Design review of a minibinder against coproheme decarboxylase

The surface under review belongs to coproheme decarboxylase from Actinomycetota. It combines a helical face with neighboring strands and loops, and presents a mixture of nonpolar, polar and charged side chains. The binder is a 65-residue miniprotein with three helices. All structures and binding effects here are computed rather than measured, and may be mistaken.

Target sequence: MSTGDDVQRSGTSSASAPTSGAQHPAPPTSAARPPAAAAHGGAPHGSGSAAVTDPVAADGRSARELNDELLYTGWSVFAARRPLPADRTEITAEAAALLDGALAKDVYTRGVYEISGYRADADVMIWWTSPDPDLLQETYQRFRQTALGRHLEPVWSAVGLHRPAEFNRNHIPAYVRREDPRGYICVYPFNRSLEWYLLPDYERRGLLAEHGMMGREYEDVRANTVAAFGLGDYEWLLAFEADELHRIVDCIRHLRASATRRHTRLETPFYSGARKPLADVVRALP

Starting binder sequence: MSETEKELAQLKKFIRELRENGVITEEQYERLMAKADSLAEMEDAERGLDNLFDFLFDEYLDDFF

Predicted complex (target, then binder):
């Protein structure tokens, strides 16, 4: 089917849109291309896509299977407003046990992130997912009830729902595929212009194609775009992951030249940081 | 300009970008441009152009977004 509006069989749907970038410094010089990916990414010898039934997830599931399932994702940002106890062993163990136990209830934590210092108002971010929005919400509330959680103030939270991409249905974000997390993250929302959703399909395709072509220089940066309509104030959420933080910064800056930028009316706040064991994140808090 | 002509222009722009970035060969470029022109002249041009556009998306952009 050629329209990009393919309907899955179980009432599951997902929309992904490329991001329009962010406000960081100018891109590096032309020599900043990823070393290995740039050398090989230019040739179209093999398919750039897998068949919809080929395995794409770590557990062997295909793009079709992943698109037929619901998966809610959330980013929860907290700040420590007062010093934590000097001995943090028990409160860390309690919170770790909650996160580990939540896996048995289909709540998966992809990462805990130290974000202190990148913004004055935030210290910790948790990235978690579940097919069940009630279990995701319950785990968030139970975390806030732990001793650690009671020392932390919620400062930002956003939830999205994975749906098949409108124009690239075989594209499955890294977090949906359960690809191993990378060492750094940048999370932010974005809303399109009002006109974007009224454009003819071909015009949106053209804008997204340009955006995607520009992203090919940053194959080592994993973009996780998810729809958030109705789950808060945002239409889309994006999480960039990479092994080196500067790659995310350079990618966002590079993508600022994409014409999709004309169709972005909101793209803050940004939360960036390093993925770390919970104990290390808690130890670093004041 | 008709909607079909606008869609054809956008598709051709994408095909040119694929060549300019070394993603497709000159031979592939020539074939794709000819195919796009042929589809634009058919009775169901919009569907044919959409199908080619989606194919190129899946073939060449799947791993990046």
């Amino acid at each position: 089917m050629s329209t990009g509006d393919d309907v899955q069989r179980s009432g599951t749907s997902s929309a992904s849109a490329p991001t329009s970038g962010a406000q960081h410094p100018a891109p590096p010089t032309s020599a900043a291309r990823p070393p290995a990916a740039a050398a090989h990414g230019g040739a179209p010898h093999g398919s750039g896509s897998a068949a919809v039934t080929d395995p794409v997830a770590a557990d062997g599931r295909s793009a079709r299977e992943l698109n037929d399932e619901l998966l809610y994702t959330g980013w929860s940002v907290f700040a420590a407003r007062r010093p934590l106890p000097a001995d943090r062993t028990e409160i860390t163990a309690e919170a770790a046990a909650l996160l580990d136990g939540a896996l048995a209830k289909d709540v998966y934590t992809r990462g805990v992130y130290e974000i202190s210092g990148y913004r004055a108002d935030a210290d910790v971010m948790i990235w978690w997912t579940s097919p069940d929005p009630d279990l995701l919400q319950e785990t968030y509330q139970r975390f806030r009830q732990t001793a650690l959680g009671r020392h932390l103030e919620p400062v930002w939270s956003a939830v999205g729902l994975h749906r098949p991409a409108e124009f690239n249905r075989n594209h499955i974000p890294a977090y949906v595929r359960r690809e191993d997390p990378r060492g750094y993250i940048c999370v932010y929302p974005f809303n399109r212009s009002l006109e974007w959703y009224l454009l003819p399909d071909y015009e949106r395709r053209g804008l997204l194609a340009e955006h995607g072509m520009m992203g090919r220089e940053y194959e080592d940066v994993r973009a996780n775009t998810v729809a958030a309509f109705g789950l808060g104030d945002y239409e889309w959420l994006l999480a960039f992951e990479a092994d080196e933080l500067h790659r995310i910064v350079d990618c966002i800056r590079h993508l600022r030249a994409s014409a999709t930028r004309r169709h972005t009316r909101l793209e803050t706040p940004f939360y960036s940081g390093a993925r770390k064991p919970l104990a290390d994140v808690v130890r670093a808090l004041p | 300009m008709s909607e079909t002509e606008k869609e054809l222009a956008q598709l051709k722009k994408f095909i040119r970008e694929l060549r300019e970035n070394g993603v497709i060969t000159e031979e592939q470029y020539e074939r794709l441009m000819a195919k796009a022109d042929s589809l634009a002249e058919m009775e169901d041009a919009e569907r044919g152009l959409d199908n080619l556009f989606d194919f190129l998306f899946d073939e060449y952009l799947d791993d990046f977004f």

The starting design has no reliably modelled position on the target. Looking at Asn51→Gly with Asp58→Ser, both in the binder's third helix, the predicted binding verdict is unfavorable. This mutant cannot be placed either, so there are no contacts to explain the result, although glycine generally makes a helix less stable. Neither change is kept.

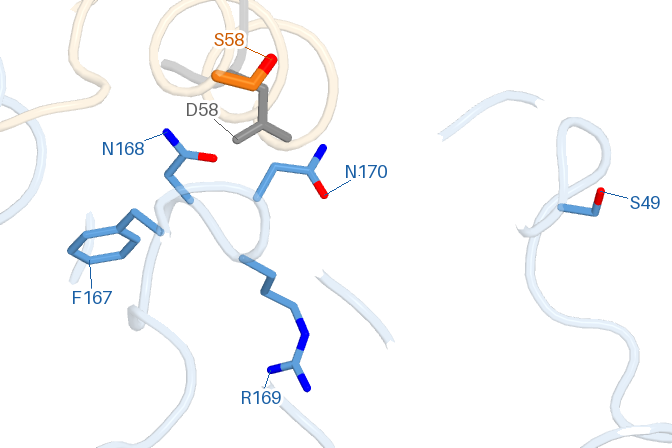
Asp58→Ser near target Phe167, Asn168 and Asn170, with the old side chain gray, the new one orange and target residues blue. In every panel, a dashed line is a polar contact in that particular model; the text goes by what most predictions agree on, which may be fewer bonds.

Assuming the binder acquires Leu32→Tyr in its second helix, the complex is expected to be more stable. The binder now has a defined position, yet Tyr32 makes no lasting contact with the target. Any benefit is presumably indirect, perhaps through the packing of the binder's own helices. This mutant becomes the best design so far.

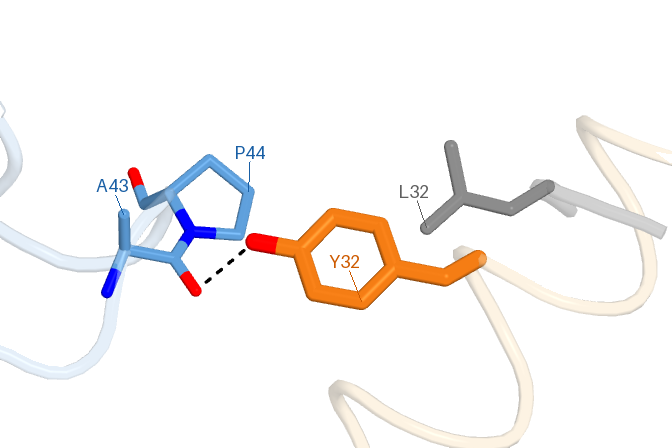
Leu32→Tyr, shown with target Ala43 and Pro44.

With Phe53→Leu in the third helix and Phe64→Ser in the C-terminal tail, the binder is predicted to bind far less avidly. Beforehand, Phe53 rests against target Arg205, and Phe64 occupies a largely nonpolar pocket formed by target Gly215, Tyr218, Ala223, Phe240 and Cys251. Afterward, the binder has no dependable placement. Lost aromatic packing is a plausible cause, but the two changes cannot be separated, and both are dropped.

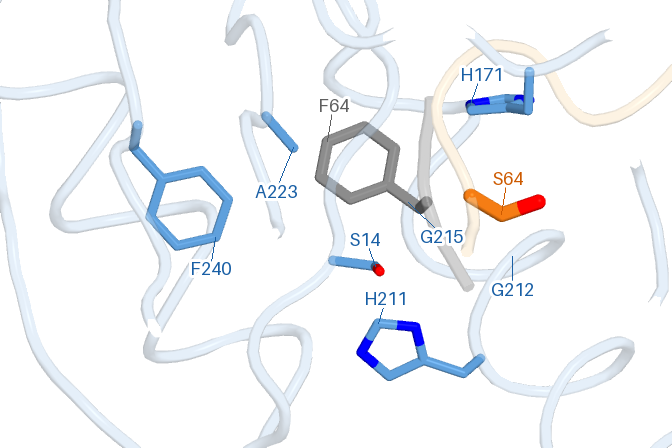
Phe64→Ser, shown with target His211, Gly215, Ala223 and Phe240.

The computed outcome of Asp63→Thr in the tail is an essentially unchanged complex. Asp63 only grazes target His171, Glu219, Arg222 and Ala223, while threonine, with the binder repositioned, brushes His171 alone. The carboxylate appears to contribute little, and a small neutral group does no better. Asp63 stays.

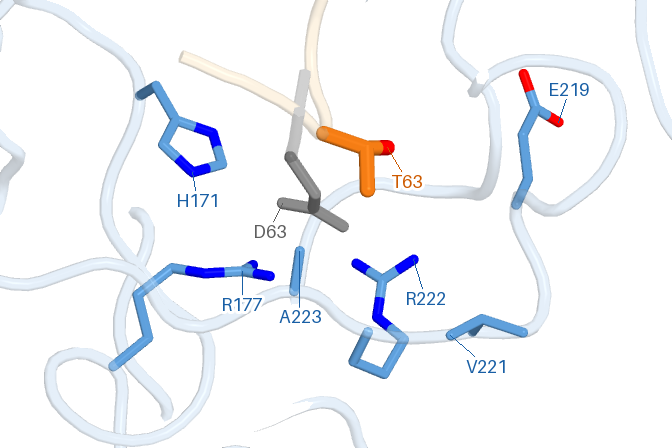
Asp63→Thr, shown with target His171, Glu219, Arg222 and Ala223.

For Glu3→Asp in the first helix, the predicted verdict is neutral. Glu3 hydrogen-bonds to target Tyr202, whereas the shorter aspartate only just reaches that residue as the binder shifts. This suggests that the hydrogen bond is dispensable. The change is not adopted.

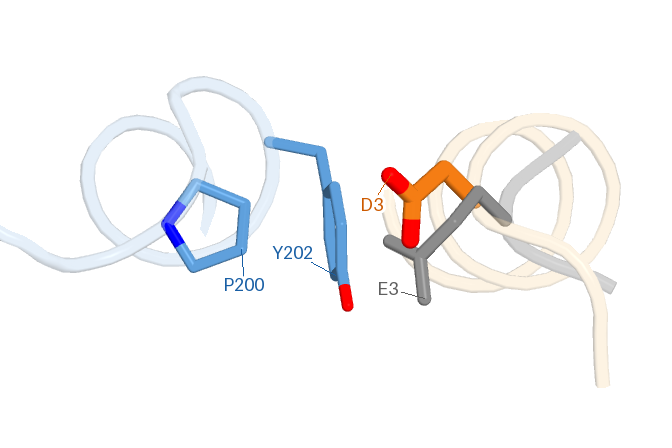
Glu3→Asp, shown with target Pro200 and Tyr202.

If the tail acquires Asp63→Gly and Phe64→Tyr, the modelled complex is far less stable. The light contacts of Asp63 and the pocket contacts of Phe64 give way to an uncertain binding position. Glycine may loosen the tail, and tyrosine's hydroxyl may be costly to bury among nonpolar groups, but neither effect is isolated. Both changes are discarded.

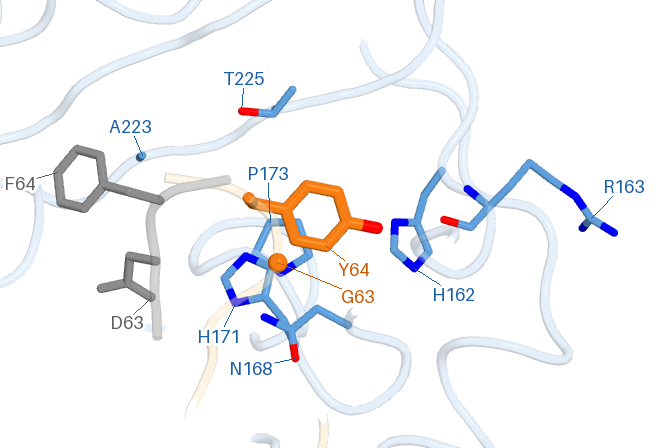
Phe64→Tyr and Asp63→Gly overlaid on the earlier design's pose, with target Asn168, His171, Pro173 and Thr225.

With Asp50→Thr in the third helix, the binder is expected to bind less avidly. Asp50 forms a salt bridge with target Arg205, and the mutant has no well-defined position on the target. Threonine cannot supply the negative charge, so that pairing probably helps locate the helix. Asp50 is retained.

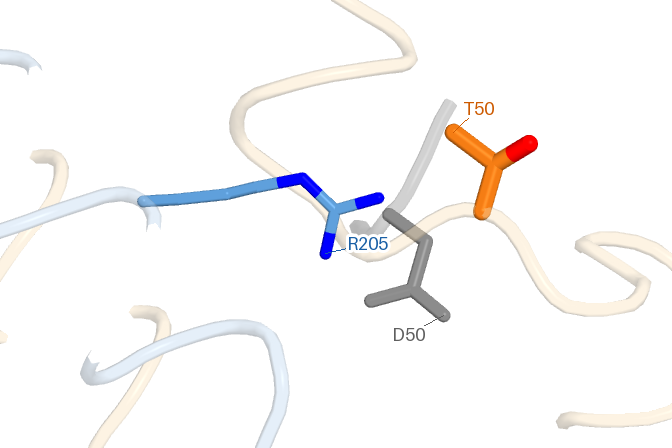
Asp50→Thr overlaid on the earlier design's pose, with target Arg205.

The predicted outcome of Gln28→Gly in the second helix and Asp58→Asn in the third is a complex about as stable as before. Position 28 exchanges faint contact with target Pro44 and His45 for faint contact with target Gly42. Asp58 lies against target Asn168, whereas Asn58 hydrogen-bonds to the backbone of target Phe167 and Arg169. The binder also moves, and its Asp62 loses a backbone hydrogen bond to target His171, so gains and losses may cancel. Neither change is carried forward.

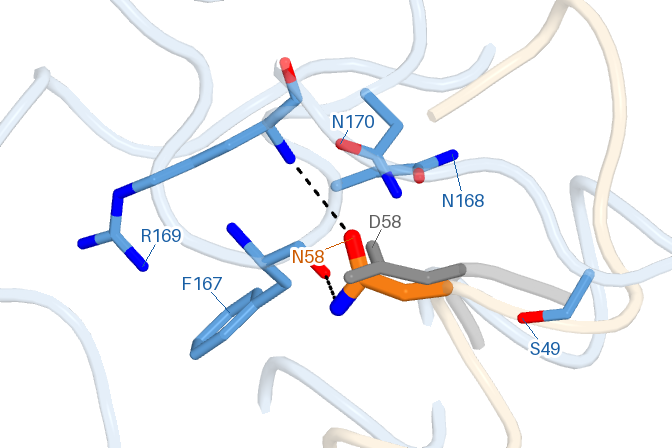
Asp58→Asn, shown with target Phe167, Asn168 and Arg169.

Looking at Phe64→Thr in the tail, the computed verdict is neutral. The ring's pocket contacts disappear, and threonine only skims target Asn168, Leu208 and Thr225. The binder shifts, and its Glu59 leaves target Gly48. These contacts do not explain the tolerance, but phenylalanine at 64 is evidently not essential in this design, which cautions against blaming the earlier paired mutants on its removal alone. Phe64 stays.

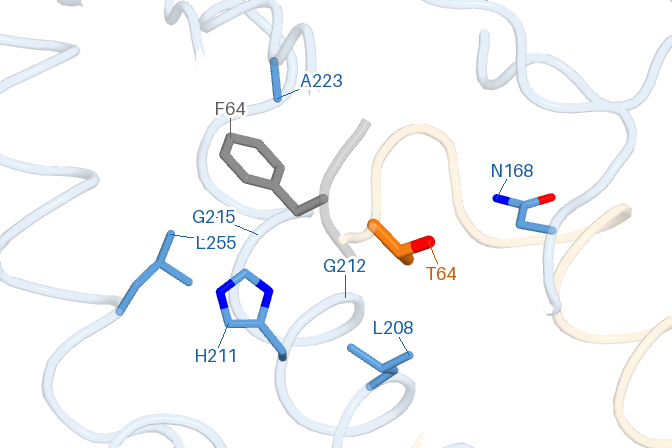
Phe64→Thr, shown with target Asn168, Leu208, Gly215 and Ala223.

Assuming the binder takes on Arg31→Ala in the second helix and Asp63→Phe in the tail, the complex is predicted to be more stable. Position 31 has no persistent target contact in either form. Where Asp63 was peripheral, Phe63 settles against target Gly215, Ala223, Phe240, Cys251 and Leu255, taking over much of the pocket from Phe64.

In the new arrangement, binder Asp62 gains a hydrogen bond to target His171 and a salt bridge with target Arg222, and binder Phe65 meets target His211. Binder Glu59 gives up target Gly48 and Ser49, and binder Leu61 leaves target Ala209. The reorganized tail is a plausible explanation, although an indirect contribution from Ala31 cannot be excluded. Both changes enter the best design so far.

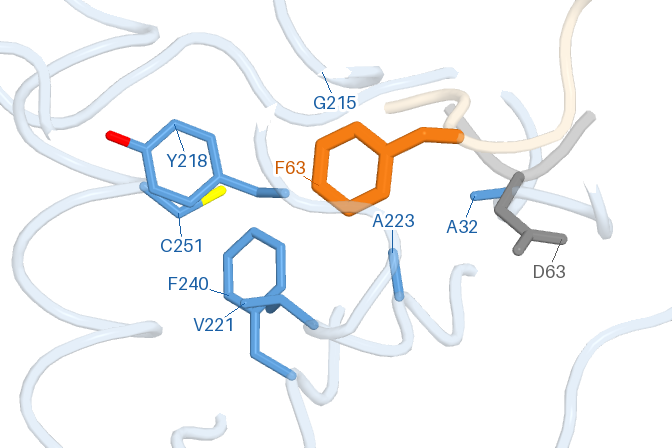
Asp63→Phe, shown with target Gly215, Ala223, Phe240 and Cys251.

With Phe57→Pro in the third helix and Phe64→Val in the tail, modelled binding is far less avid. Phe57 spans target Phe167, Asn168, Arg205, Leu208 and Ala209, and Phe64 by now lies against target Leu208. The mutant cannot be placed with confidence. Proline both removes a broad aromatic contact and tends to break helices, making it a likely suspect, though valine is not tested alone. Both changes are dropped.

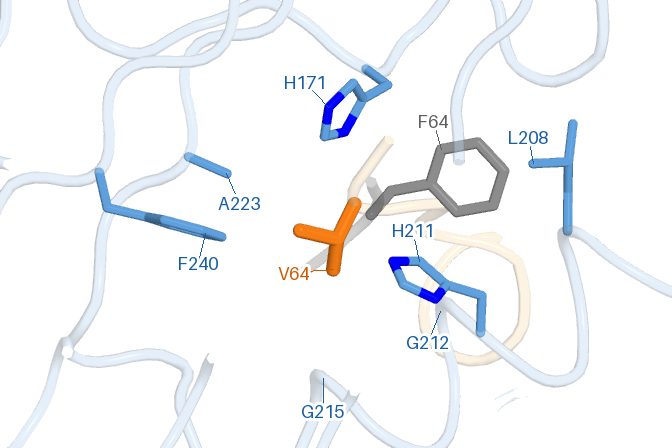
Phe64→Val, shown with target His171, Leu208, His211 and Gly215.

The predicted outcome of Gln10→Val in the first helix is a large stabilization of the complex. Both side chains lie against target Tyr202, but compact, nonpolar valine may fit the ring better than a flexible amide does. The binder also shifts, with effects in the tail. The Phe63 backbone gains a hydrogen bond to target Asn168, and Phe64 reaches target Pro173 and Thr225. Meanwhile Asp62 loses its hydrogen bond to target His171, Phe63 leaves target Cys251, and Phe65 leaves target Leu238. The gain may therefore reflect how the whole binder sits. Val10 joins the best design so far.

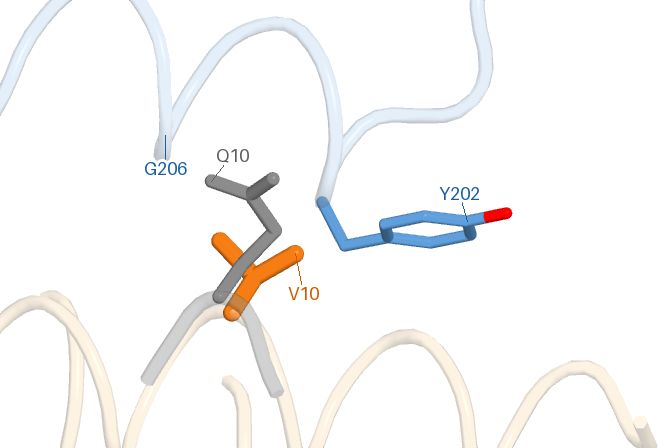
Gln10→Val, shown with target Tyr202 and Gly206.

For Phe53→His in the third helix with Phe63→Arg in the tail, the computed verdict is strongly unfavorable. Histidine preserves the contact with target Arg205. Arginine, however, finds no stable partner, whereas Phe63 contacts target His211, Gly215, Ala223 and Leu255 and bonds through its backbone to Asn168. As the binder moves, its Asp54, Asp58 and Asp62 part from target Phe167, Asn168 and Arg222, respectively. Binder Leu61 regains target Ala209, but binder Glu17 approaches the like-charged target Glu210. A charged side chain probably suits the pocket poorly, though His53 may share responsibility. Neither change is kept.

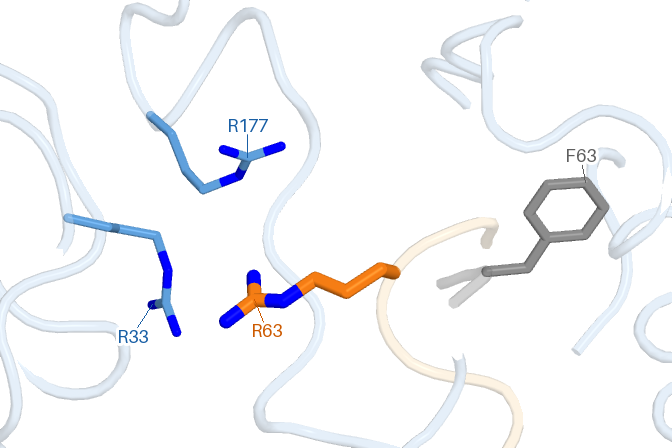
Phe63→Arg with the old binder overlaid on the new pose, alongside target Arg33 and Arg177.

Should the binder acquire Lys6→Glu in its first helix, the complex is expected to be less stable. Lys6 leans on target Tyr202, and glutamate keeps that contact while adding a hydrogen bond. The binder shifts, however. Its Phe63 gains target Cys251 but loses the backbone bond to Asn168, and its Phe64 trades target Ala165 and Pro173 for Asn168 and Leu208. The disturbance to the tail may outweigh the local gain. Lys6 stays.

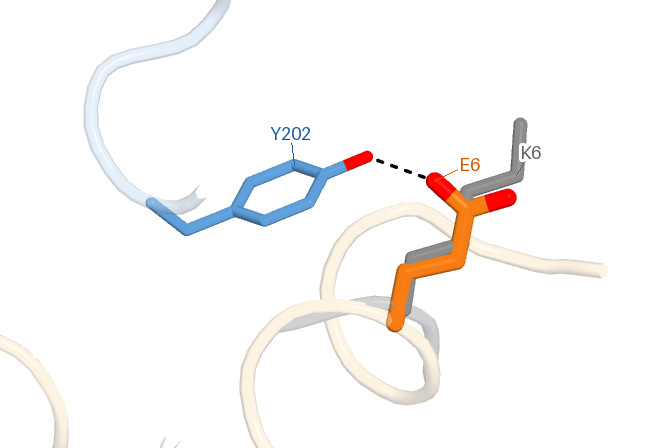
Lys6→Glu, shown with target Tyr202.

With Lys6→Phe and Phe14→Leu, both in the first helix, the binder is predicted to bind much less avidly. Position 6 still contacts target Tyr202, but Leu14 hardly reaches target Ala209 and Met213, which Phe14 covers. The repositioned binder brings Leu61 onto target Ala209, while its tail loses the salt bridge to target Arg222, the backbone bond to Asn168 and the contact with Ala165. Leucine may be too small for this patch, although Phe6 could also drive the movement. Both changes are discarded.

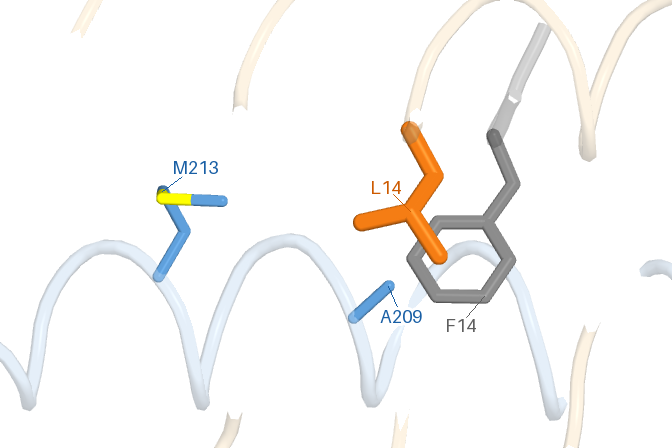
Phe14→Leu, shown with target Ala209 and Met213.

The best design overall carries Gln10→Val, Arg31→Ala, Leu32→Tyr and Asp63→Phe. It is predicted to bind far better than the starting design, and its interface is modelled with confidence.

Final binder sequence: MSETEKELAVLKKFIRELRENGVITEEQYEAYMAKADSLAEMEDAERGLDNLFDFLFDEYLDFFF

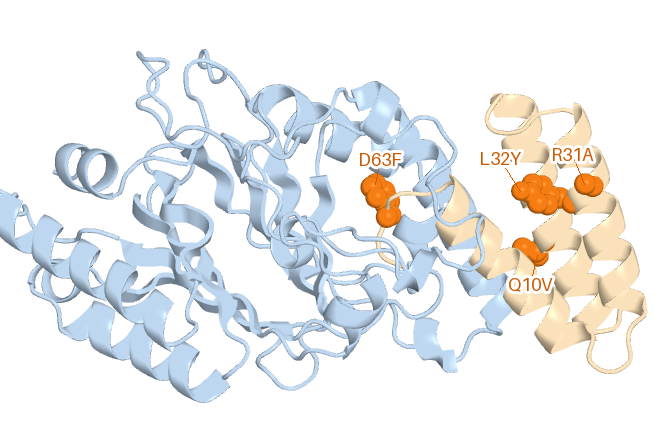
The whole final complex, with the target pale blue, the binder pale orange and side chains that differ from the start as orange spheres.

On the target's helical face, the predictions favor nonpolar packing supported by well-placed charge. The binder's first helix offers a compact valine at 10 to target Tyr202 and a large aromatic at 14 to target Ala209 and Met213. In the third helix, Phe53 and Phe57 lie against target Arg205, while acidic residues at 50 and 54 pair with its charge. Phe57 also reaches the target loop around Phe167, and binder Asp58 hydrogen-bonds to target Asn170. Tyrosine at binder position 32 is favored without any steady contact.

In the tail, the favored arrangement has an acid at 62 facing target Arg222 and phenylalanine at 63 in the pocket by target Gly215, Ala223 and Leu255. Phe64 covers target Pro173 and Thr225, though an earlier design tolerates threonine there. Phe65, never varied, contacts target Leu208 and His211 and bonds through its backbone to target Glu166, Phe167 and Asn168.

The predictions argue against losing the acid at binder position 50 or introducing one at 6. Less directly, since the evidence comes from paired changes, they discourage glycine or proline in the third helix, arginine or glycine at 63, and replacement of the phenylalanines at 14, 53 and 57. An added hydrogen bond does not by itself improve predicted binding, so each change is best judged together with its effect on how the tail sits.